# Engineering a nanobody against a DUF2442 domain-containing protein

The target was a bacterial DUF2442 domain-containing protein.

Target sequence: MPRVVKVEPRADYCLYAKFSDGVEGEVDLSQRLFGPVFEPLREVSLFNQASIDEYGVICWPNGADLAPDALHAQLLAAVSVQR

Starting nanobody, numbered sequentially along the chain: DVQLVESGGGLVQAGGSLRLSCAASGFTFSSYGMYWGRQAPGKGREWVSGITRSGSPSAYASSVKGRFTISRDNAKNTLYLQMNNLKPEDTALYYCARVSSLFSPNGGQDYWGQGTQVTVSS

Folding the sequences together gives this model.
């Protein structure tokens, strides 16, 4: 499983993420913040508390997280399209 | 199969305390973020408190911050909600839920239990 090694919250509900294998990029979450745990992330102070847990998974204090294998595949596909 | 079974609800006077438990089975409990929600009669569901898979950090709705404490024991596959200084407006069916990760291929619906009733009398 790919592990996230760096995460940076960015403007407009975007995150920069870098994986242990060097795959990296920015993901836009602005159209994904719905439901009981993701809608609260529209509060910027909570969104900016994104961190990496001991399993290499991007998470927030309220229990929200991102599926790392799906995020990795999304970022990898974006790199491949640029070739 | 995923199961979440809540317990510890009941009738309590305003100012009182209750501790809710949520027993989890059918999945690797320590791999998921969890939350408590509640639904009062005639109202929609309200998120109450959430916690990361490791147990820290945690977060609370403003209406319960300072009164409720979420915790988990991953060795016992159990989520807890300590509720202090209860108010009549806390009356609701309380349920625990397993967070579905964003980008999950299974459509992103959280799994939730049937709930335990908490009734706070004045």
């Amino acid at each position: 499983m790919p592990r996230v090694v760096k995460v940076e919250p960015r403007a407009d509900y975007c995150l920069y993420a870098k994986f242990s294998d060097g795959v990296e990029g920015e993901v836009d979450l602005s159209q994904r913040l719905f439901g009981p745990v993701f809608e609260p992330l529209r509060e910027v102070s909570l969104f900016n508390q994104a961190s990496i847990d001991e399993y290499g998974v991007i998470c927030w204090p309220n229990g929200a997280d991102l599926a790392p294998d799906a995020l990795h595949a999304q970022l990898l596909a974006a790199v491949s399209v640029q070739r | 199969d995923v199961q979440l079974v809540e317990s510890g609800g009941g009738l309590v006077q305003a100012g009182g305390s209750l501790r809710l438990s949520c027993a989890a089975s059918g999945f690797t409990f320590s791999s998921y973020g969890m939350y408590w929600g509640r639904q009062a009669p005639g109202k929609g569901r309200e998120w109450v408190s959430g916690i990361t898979r490791s147990g820290s950090p945690s977060a609370y709705a403003s209406s319960v911050k300072g009164r409720f404490t979420i915790s988990r024991d991953n060795a016992k596959n159990t989520l807890y909600l300590q509720m202090n200084n209860l108010k009549p407006e806390d009356t609701a069916l309380y349920y625990c839920a397993r967070v579905s990760s964003l980008f999950s291929p299974n459509g992103g619906q959280d799994y939730w239990g049937q709930g335990t009733q908490v009734t706070v009398s004045s």

Every structure, and every gain or loss in binding, was estimated by computation rather than measured.

## 1. Mutant V99→N

V99→N was predicted to destabilize the complex. In the parent sequence, this CDR3 valine lay against target V37 and G63, whereas the mutant could not be placed on the target with confidence. A polar amide probably made a poor substitute for methyl groups beside a target valine. The starting design remained the parent sequence.

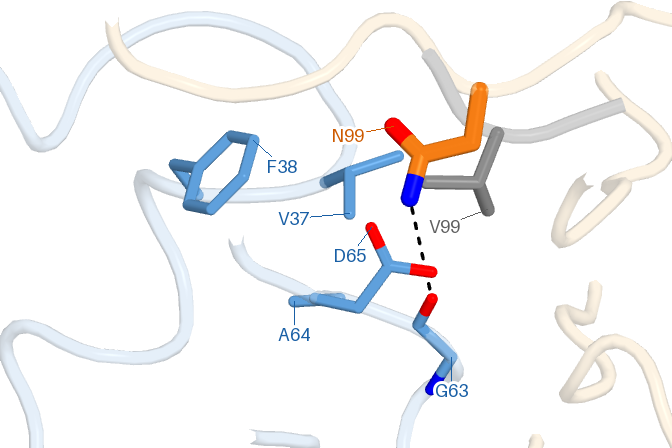
V99→N near target V37, F38 and G63, with the old side chain gray, the new one orange and target residues blue. Only one of the repeated predictions is pictured each time, with dashes for its possible hydrogen bonds; the text follows the consensus of the predictions, so the two can differ.

## 2. Mutant S54→Y

After S54→Y, predicted affinity worsened. The CDR2 serine only grazed target E54, and no reliable binding arrangement emerged with tyrosine. So marginal a contact did not explain the loss, and the parent sequence stayed as it was.

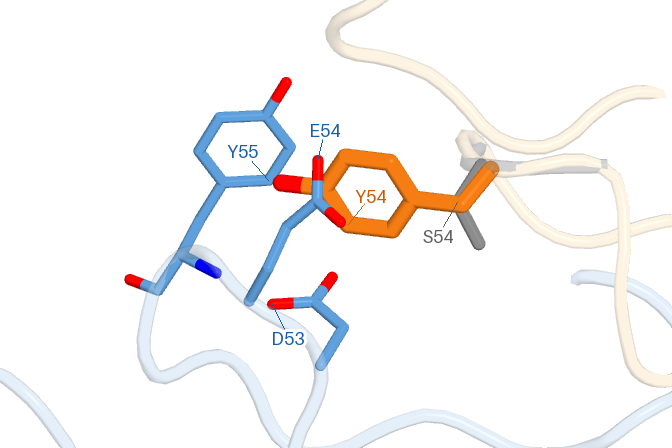
S54→Y near target D53, E54 and Y55, with the two designs superimposed.

## 3. Mutant R53→K

With R53→K installed, the nanobody was expected to be an inferior binder. This CDR2 arginine formed salt bridges with target D53 and D65 while resting on target Y55 and V57. Lysine preserved the charge but gave no dependable model, suggesting that the reach and broad guanidinium group of arginine also mattered. Arginine was retained.

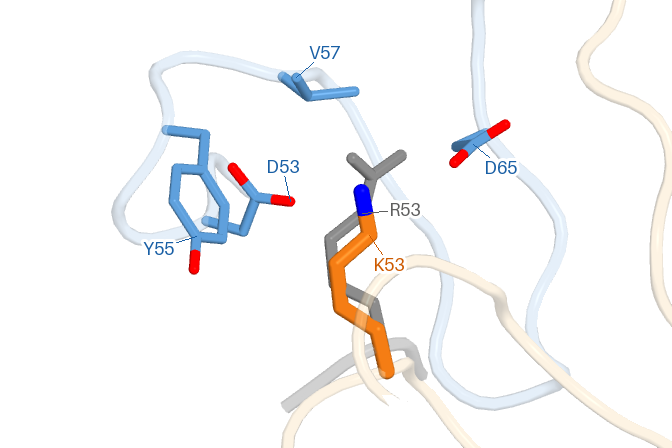
R53→K among target D53, Y55, V57 and D65.

## 4. Mutant F103→I

As a variant of the parent sequence, F103→I was a weaker predicted binder. The CDR3 phenylalanine contacted target V27, L29, R32 and L66, a largely hydrophobic patch. The mutant's position on the target was uncertain. Isoleucine, although also nonpolar, may have been too short to cover the same surface, and it was not kept.

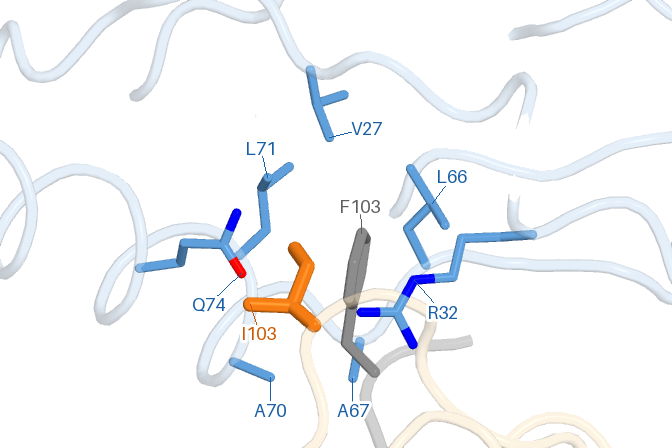
F103→I beside target V27, R32, L66 and L71.

## 5. Mutant L102→E

The computed outcome of L102→E was a less stable complex. In CDR3, leucine nestled among target L29, R32, F38 and L66, and its backbone hydrogen-bonded to the backbone of target D65 and A67. Glutamate yielded no convincing complex and was discarded. Burying a charge probably cost more than any pairing with target R32 could repay.

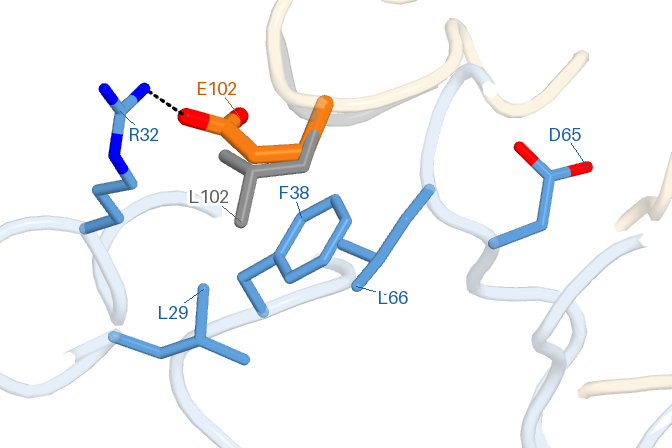
L102→E among target L29, R32, F38 and L66.

## 6. Mutant Y35→F

Y35→F lowered the modelled affinity. The CDR1 tyrosine rested on target P36 and V37. Phenylalanine removed only the hydroxyl group, yet the binding mode became uncertain. These packing contacts did not reveal why the hydroxyl mattered, and tyrosine stayed.

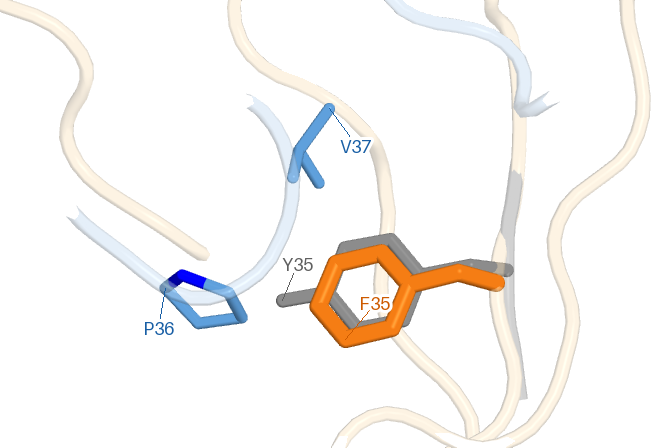
Y35→F beside target P36 and V37.

## 7. Mutant S101→M

Carrying S101→M, the nanobody was predicted to be a poorer binder. The CDR3 serine hydrogen-bonded to target D65 and lay close against target A67. Methionine, which gave no trustworthy placement, probably forfeited that bond and may have crowded the loop. The parent sequence kept its serine.

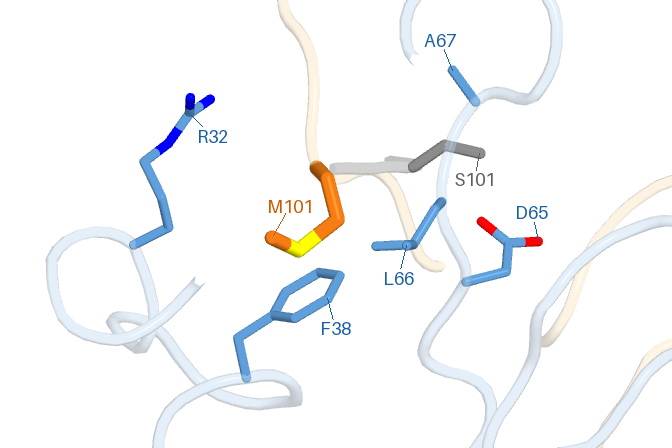
S101→M near target D65, L66 and A67, with the two designs superimposed.

## 8. Mutant L102→I

Relative to the parent sequence, L102→I was expected to bind more weakly. The fit of this CDR3 leucine among target L29, R32, F38 and L66 could not be confidently reproduced with its isomer. Because isoleucine has the same volume but branches nearer the backbone, the result suggested that shape mattered as well as hydrophobicity. Leucine was retained.

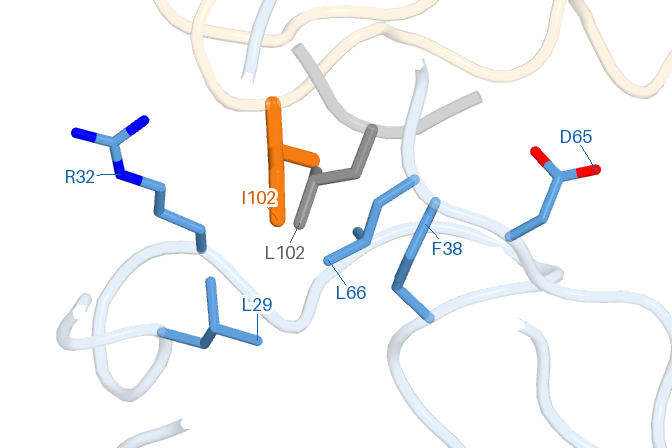
L102→I among target L29, R32, F38 and L66.

## 9. Mutant S58→F

S58→F destabilized the modelled complex. The CDR2 serine made only glancing contact with target P61, and the mutant had no well-defined bound position. Phenylalanine may have disturbed the binder's own local structure, although the contacts offered no clear cause. The replacement was dropped.

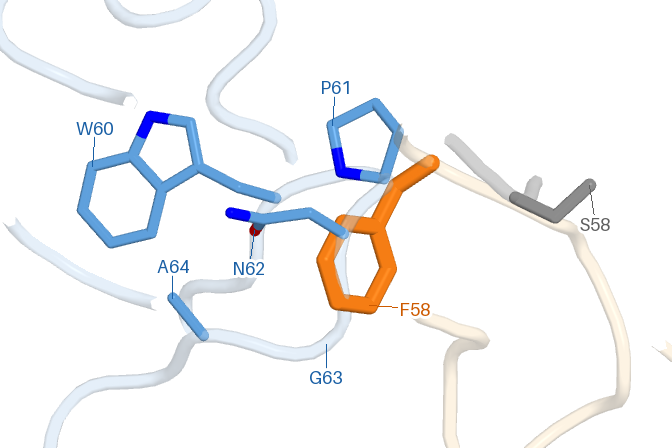
S58→F near target W60, P61 and N62, with the two designs superimposed.

## 10. Mutant A59→K

Following A59→K, predicted affinity fell. The methyl group of this CDR2 alanine sat against target P61 and N62. Lysine left the complex unresolved, plausibly because a long, charged side chain could not fit so close to that target loop. Alanine remained in place.

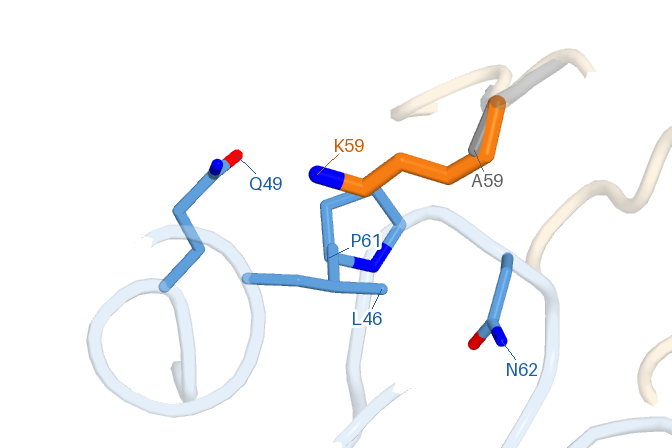
A59→K near target Q49, P61 and N62, with the two designs superimposed.

## 11. Mutant S58→T

With S58→T in place, the nanobody was computed to be an inferior binder. Threonine added just a methyl group to the CDR2 serine that brushed target P61, but no reliable complex resulted. Together with S58→F, this hinted at a low tolerance for bulk, which the faint contact did not explain. Serine was kept.

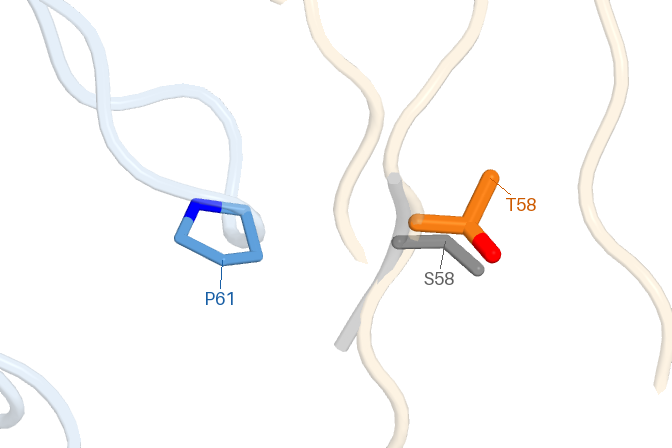
S58→T beside target P61.

## 12. Mutant L102→W

The L102→W mutant was a weaker predicted binder than the parent sequence. It could not be positioned with confidence, and the indole ring was probably too large for the site lined by target L29, R32, F38 and L66. The CDR3 leucine stayed, having fared better than charged, differently branched and larger alternatives.

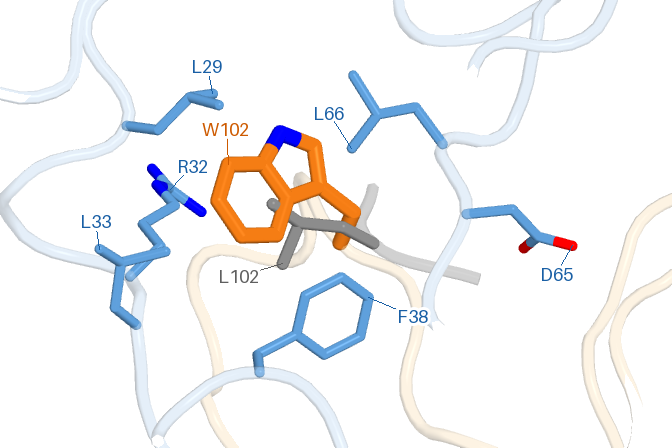
L102→W among target L29, R32, L33, F38 and L66.

## 13. Mutant P57→K

P57→K was predicted to stabilize the complex. Both the CDR2 proline and the lysine that replaced it leaned on target P61, so no new partner accounted for the gain. Removing the proline ring may have relaxed the loop backbone, and a positive charge may have suited a target surface bearing D53 and D65. This mutant became the parent sequence.

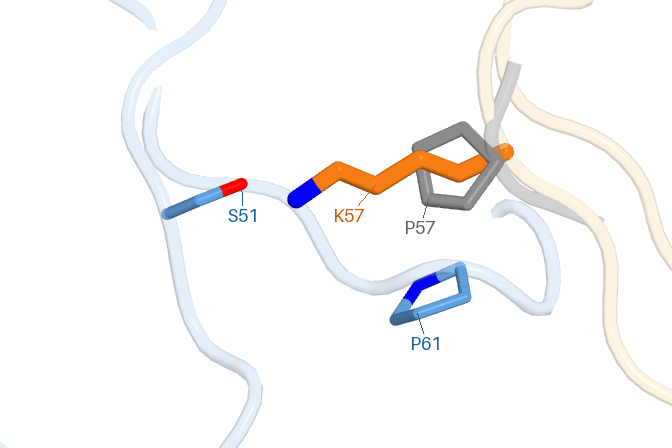
P57→K beside target S51 and P61.

## 14. Mutant F103→R

After F103→R, computed affinity worsened. The CDR3 ring had covered target V27, L29, R32 and L66, while arginine produced no credible arrangement. A positive charge probably suited neither the nonpolar residues nor target R32. With isoleucine also disfavored, the site appeared to prefer a large, uncharged ring, and phenylalanine was retained.

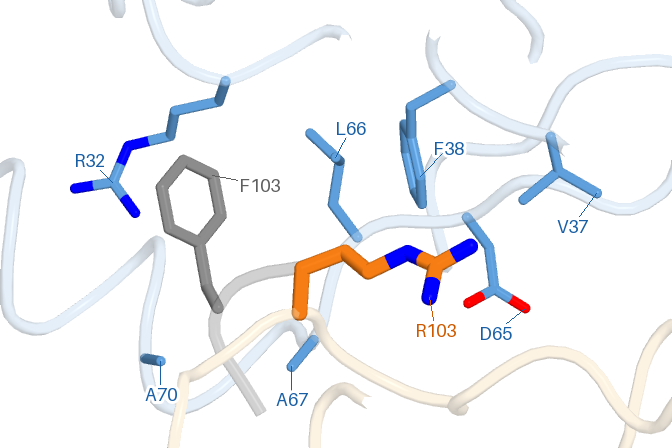
F103→R near target R32, L66 and A70, with the two designs superimposed.

## 15. Mutant A59→R

With A59→R installed, the nanobody was expected to be a far poorer binder. The close approach of the CDR2 alanine to target P61 and N62 gave way to an uncertain binding mode. Lysine had also been unfavorable here, but both replacements were long and positive, so size and charge could not be separated as causes. The parent sequence was unchanged.

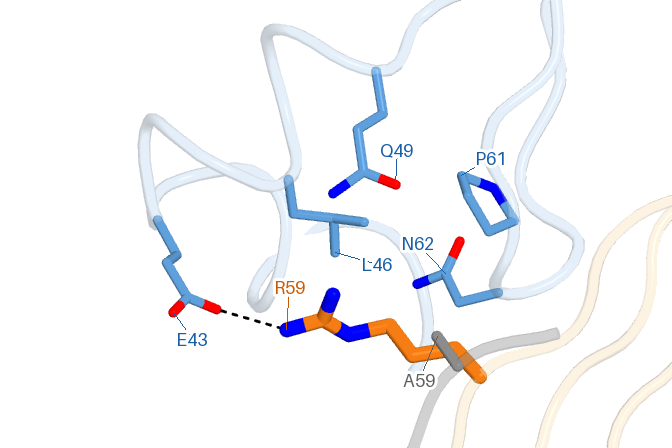
A59→R near target E43, Q49, P61 and N62.

## 16. Mutant S54→Y

As a variant of the parent sequence that now carried K57, S54→Y was a much stronger predicted binder. The CDR2 serine had no persistent target contact, whereas tyrosine lay against target M1, Y55 and V57, probably burying additional nonpolar surface.

Other contacts shifted too. Binder T52 moved from target P61 to G63 and D65. Binder R53 lost its salt bridge with target D53 but gained a backbone hydrogen bond to target D65, and binder framework residue W47 lost contact with target N62.

The same replacement had been unfavorable in mutant 2, and the two parent sequences differed only by P57→K. Its benefit therefore depended on that change, perhaps because a loop freed of proline could adjust to seat the ring. Y54 and K57 were both carried forward.

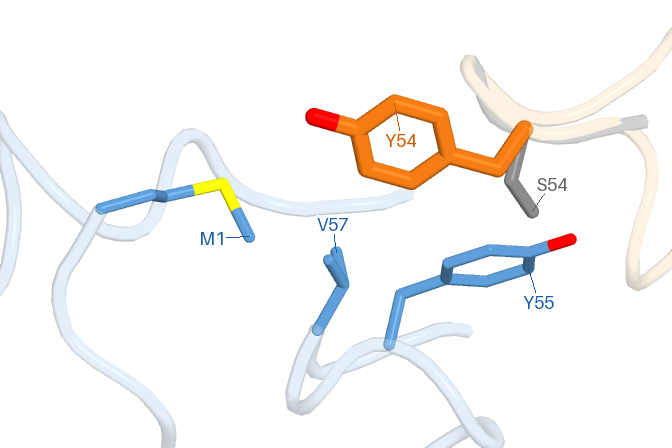
S54→Y near target M1, Y55 and V57, with the two designs superimposed.

## 17. Mutant T52→Y

The computed outcome of T52→Y was a greatly destabilized complex. This CDR2 threonine now sat against target G63 and D65, and tyrosine gave no dependable model. A glycine lets a partner approach the backbone closely, so there was probably little room for an aromatic ring. The replacement was discarded.

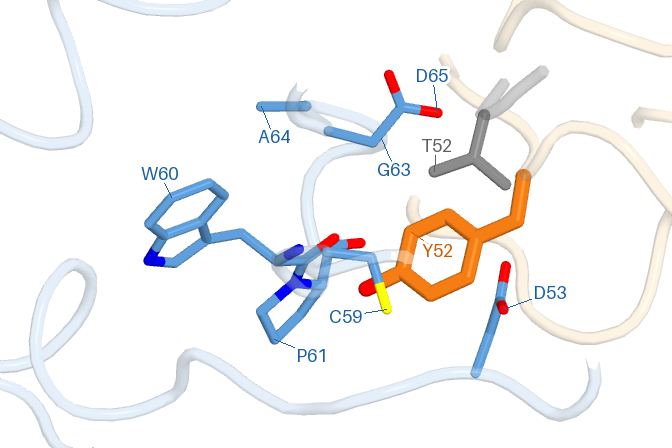
T52→Y near target C59, G63, A64 and D65.

## 18. Mutant T52→K

T52→K sharply reduced predicted affinity. Target D65 might have offered lysine a salt bridge, but the mutant had no well-defined position on the target. As with tyrosine, the likely difficulty was fitting a larger side chain where the CDR2 threonine met target G63 and D65. Threonine stayed.

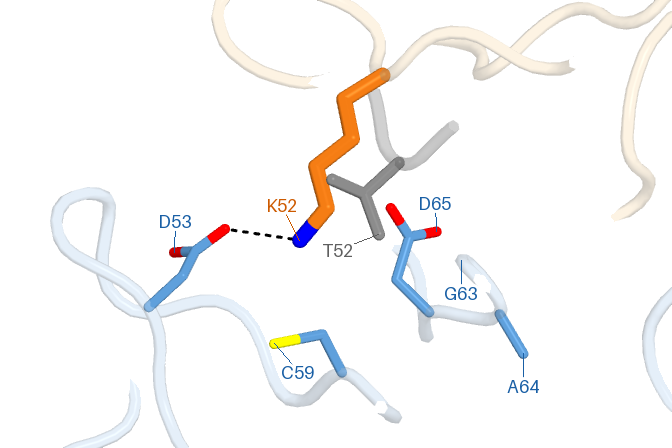
T52→K near target D53, G63 and D65.

## 19. Mutant S100→G

With S100→G installed, the nanobody was predicted to be a superior binder. This CDR3 position only skimmed target F38 before and after, so its own contacts did not explain the gain. Glycine permits backbone angles that serine disfavors and may have helped neighboring residues settle. In the mutant, binder V99 met target V37 and F38, and the contacts of binder F103 extended to target A70, L71 and Q74. The replacement was kept.

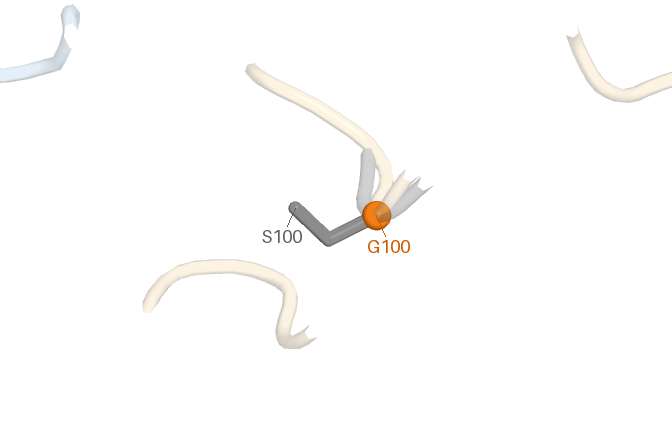
S100→G, with no target residue close enough to be drawn.

## What the target wanted from a binder

The best design combined S54→Y + P57→K + S100→G and was predicted to bind far better than the starting nanobody.

Final sequence: DVQLVESGGGLVQAGGSLRLSCAASGFTFSSYGMYWGRQAPGKGREWVSGITRYGSKSAYASSVKGRFTISRDNAKNTLYLQMNNLKPEDTALYYCARVGSLFSPNGGQDYWGQGTQVTVSS

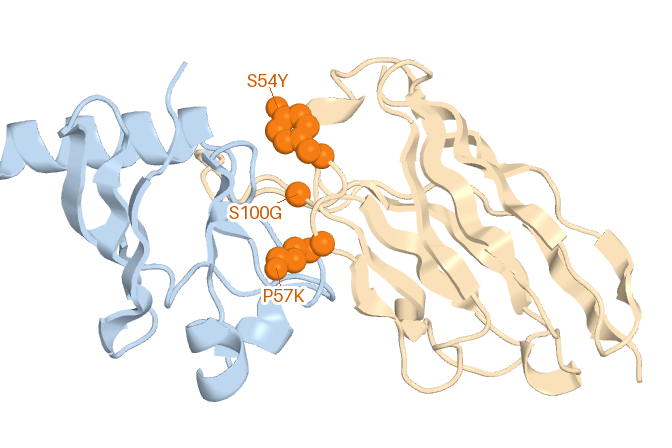
The final complex, with the target pale blue, the binder pale orange and the replacements S54→Y + P57→K + S100→G as orange spheres.

In CDR3, the predictions favored hydrophobic side chains of particular shapes. Binder L102 fitted against target R32, F38 and L66, with a backbone hydrogen bond to R32. Binder F103 spread its ring over the adjoining patch, which included target V27, L29 and L71, while binder V99 covered target V37 and F38. Between these anchors, small residues were preferred: glycine at 100 and serine at 101. Outside that loop, binder Y35 and W47 both met target P36, with tyrosine favored over phenylalanine at 35.

In CDR2, the predictions favored a compact threonine at 52, an arginine at 53 paired with target D65, and a tyrosine at 54 against target Y55 and V57. That tyrosine helped only once lysine had replaced proline at 57. In the final model, binder K57 rested on target C59, binder S56 hydrogen-bonded to target D53, and binder A59 met target N62.

The predictions disfavored extra bulk at binder positions 52, 58, 59 and 101, and polar or charged side chains at 99, 102 and 103. They also argued against the seemingly conservative R53→K, L102→I and F103→I, suggesting that this target required a matching shape as well as matching charge or hydrophobicity.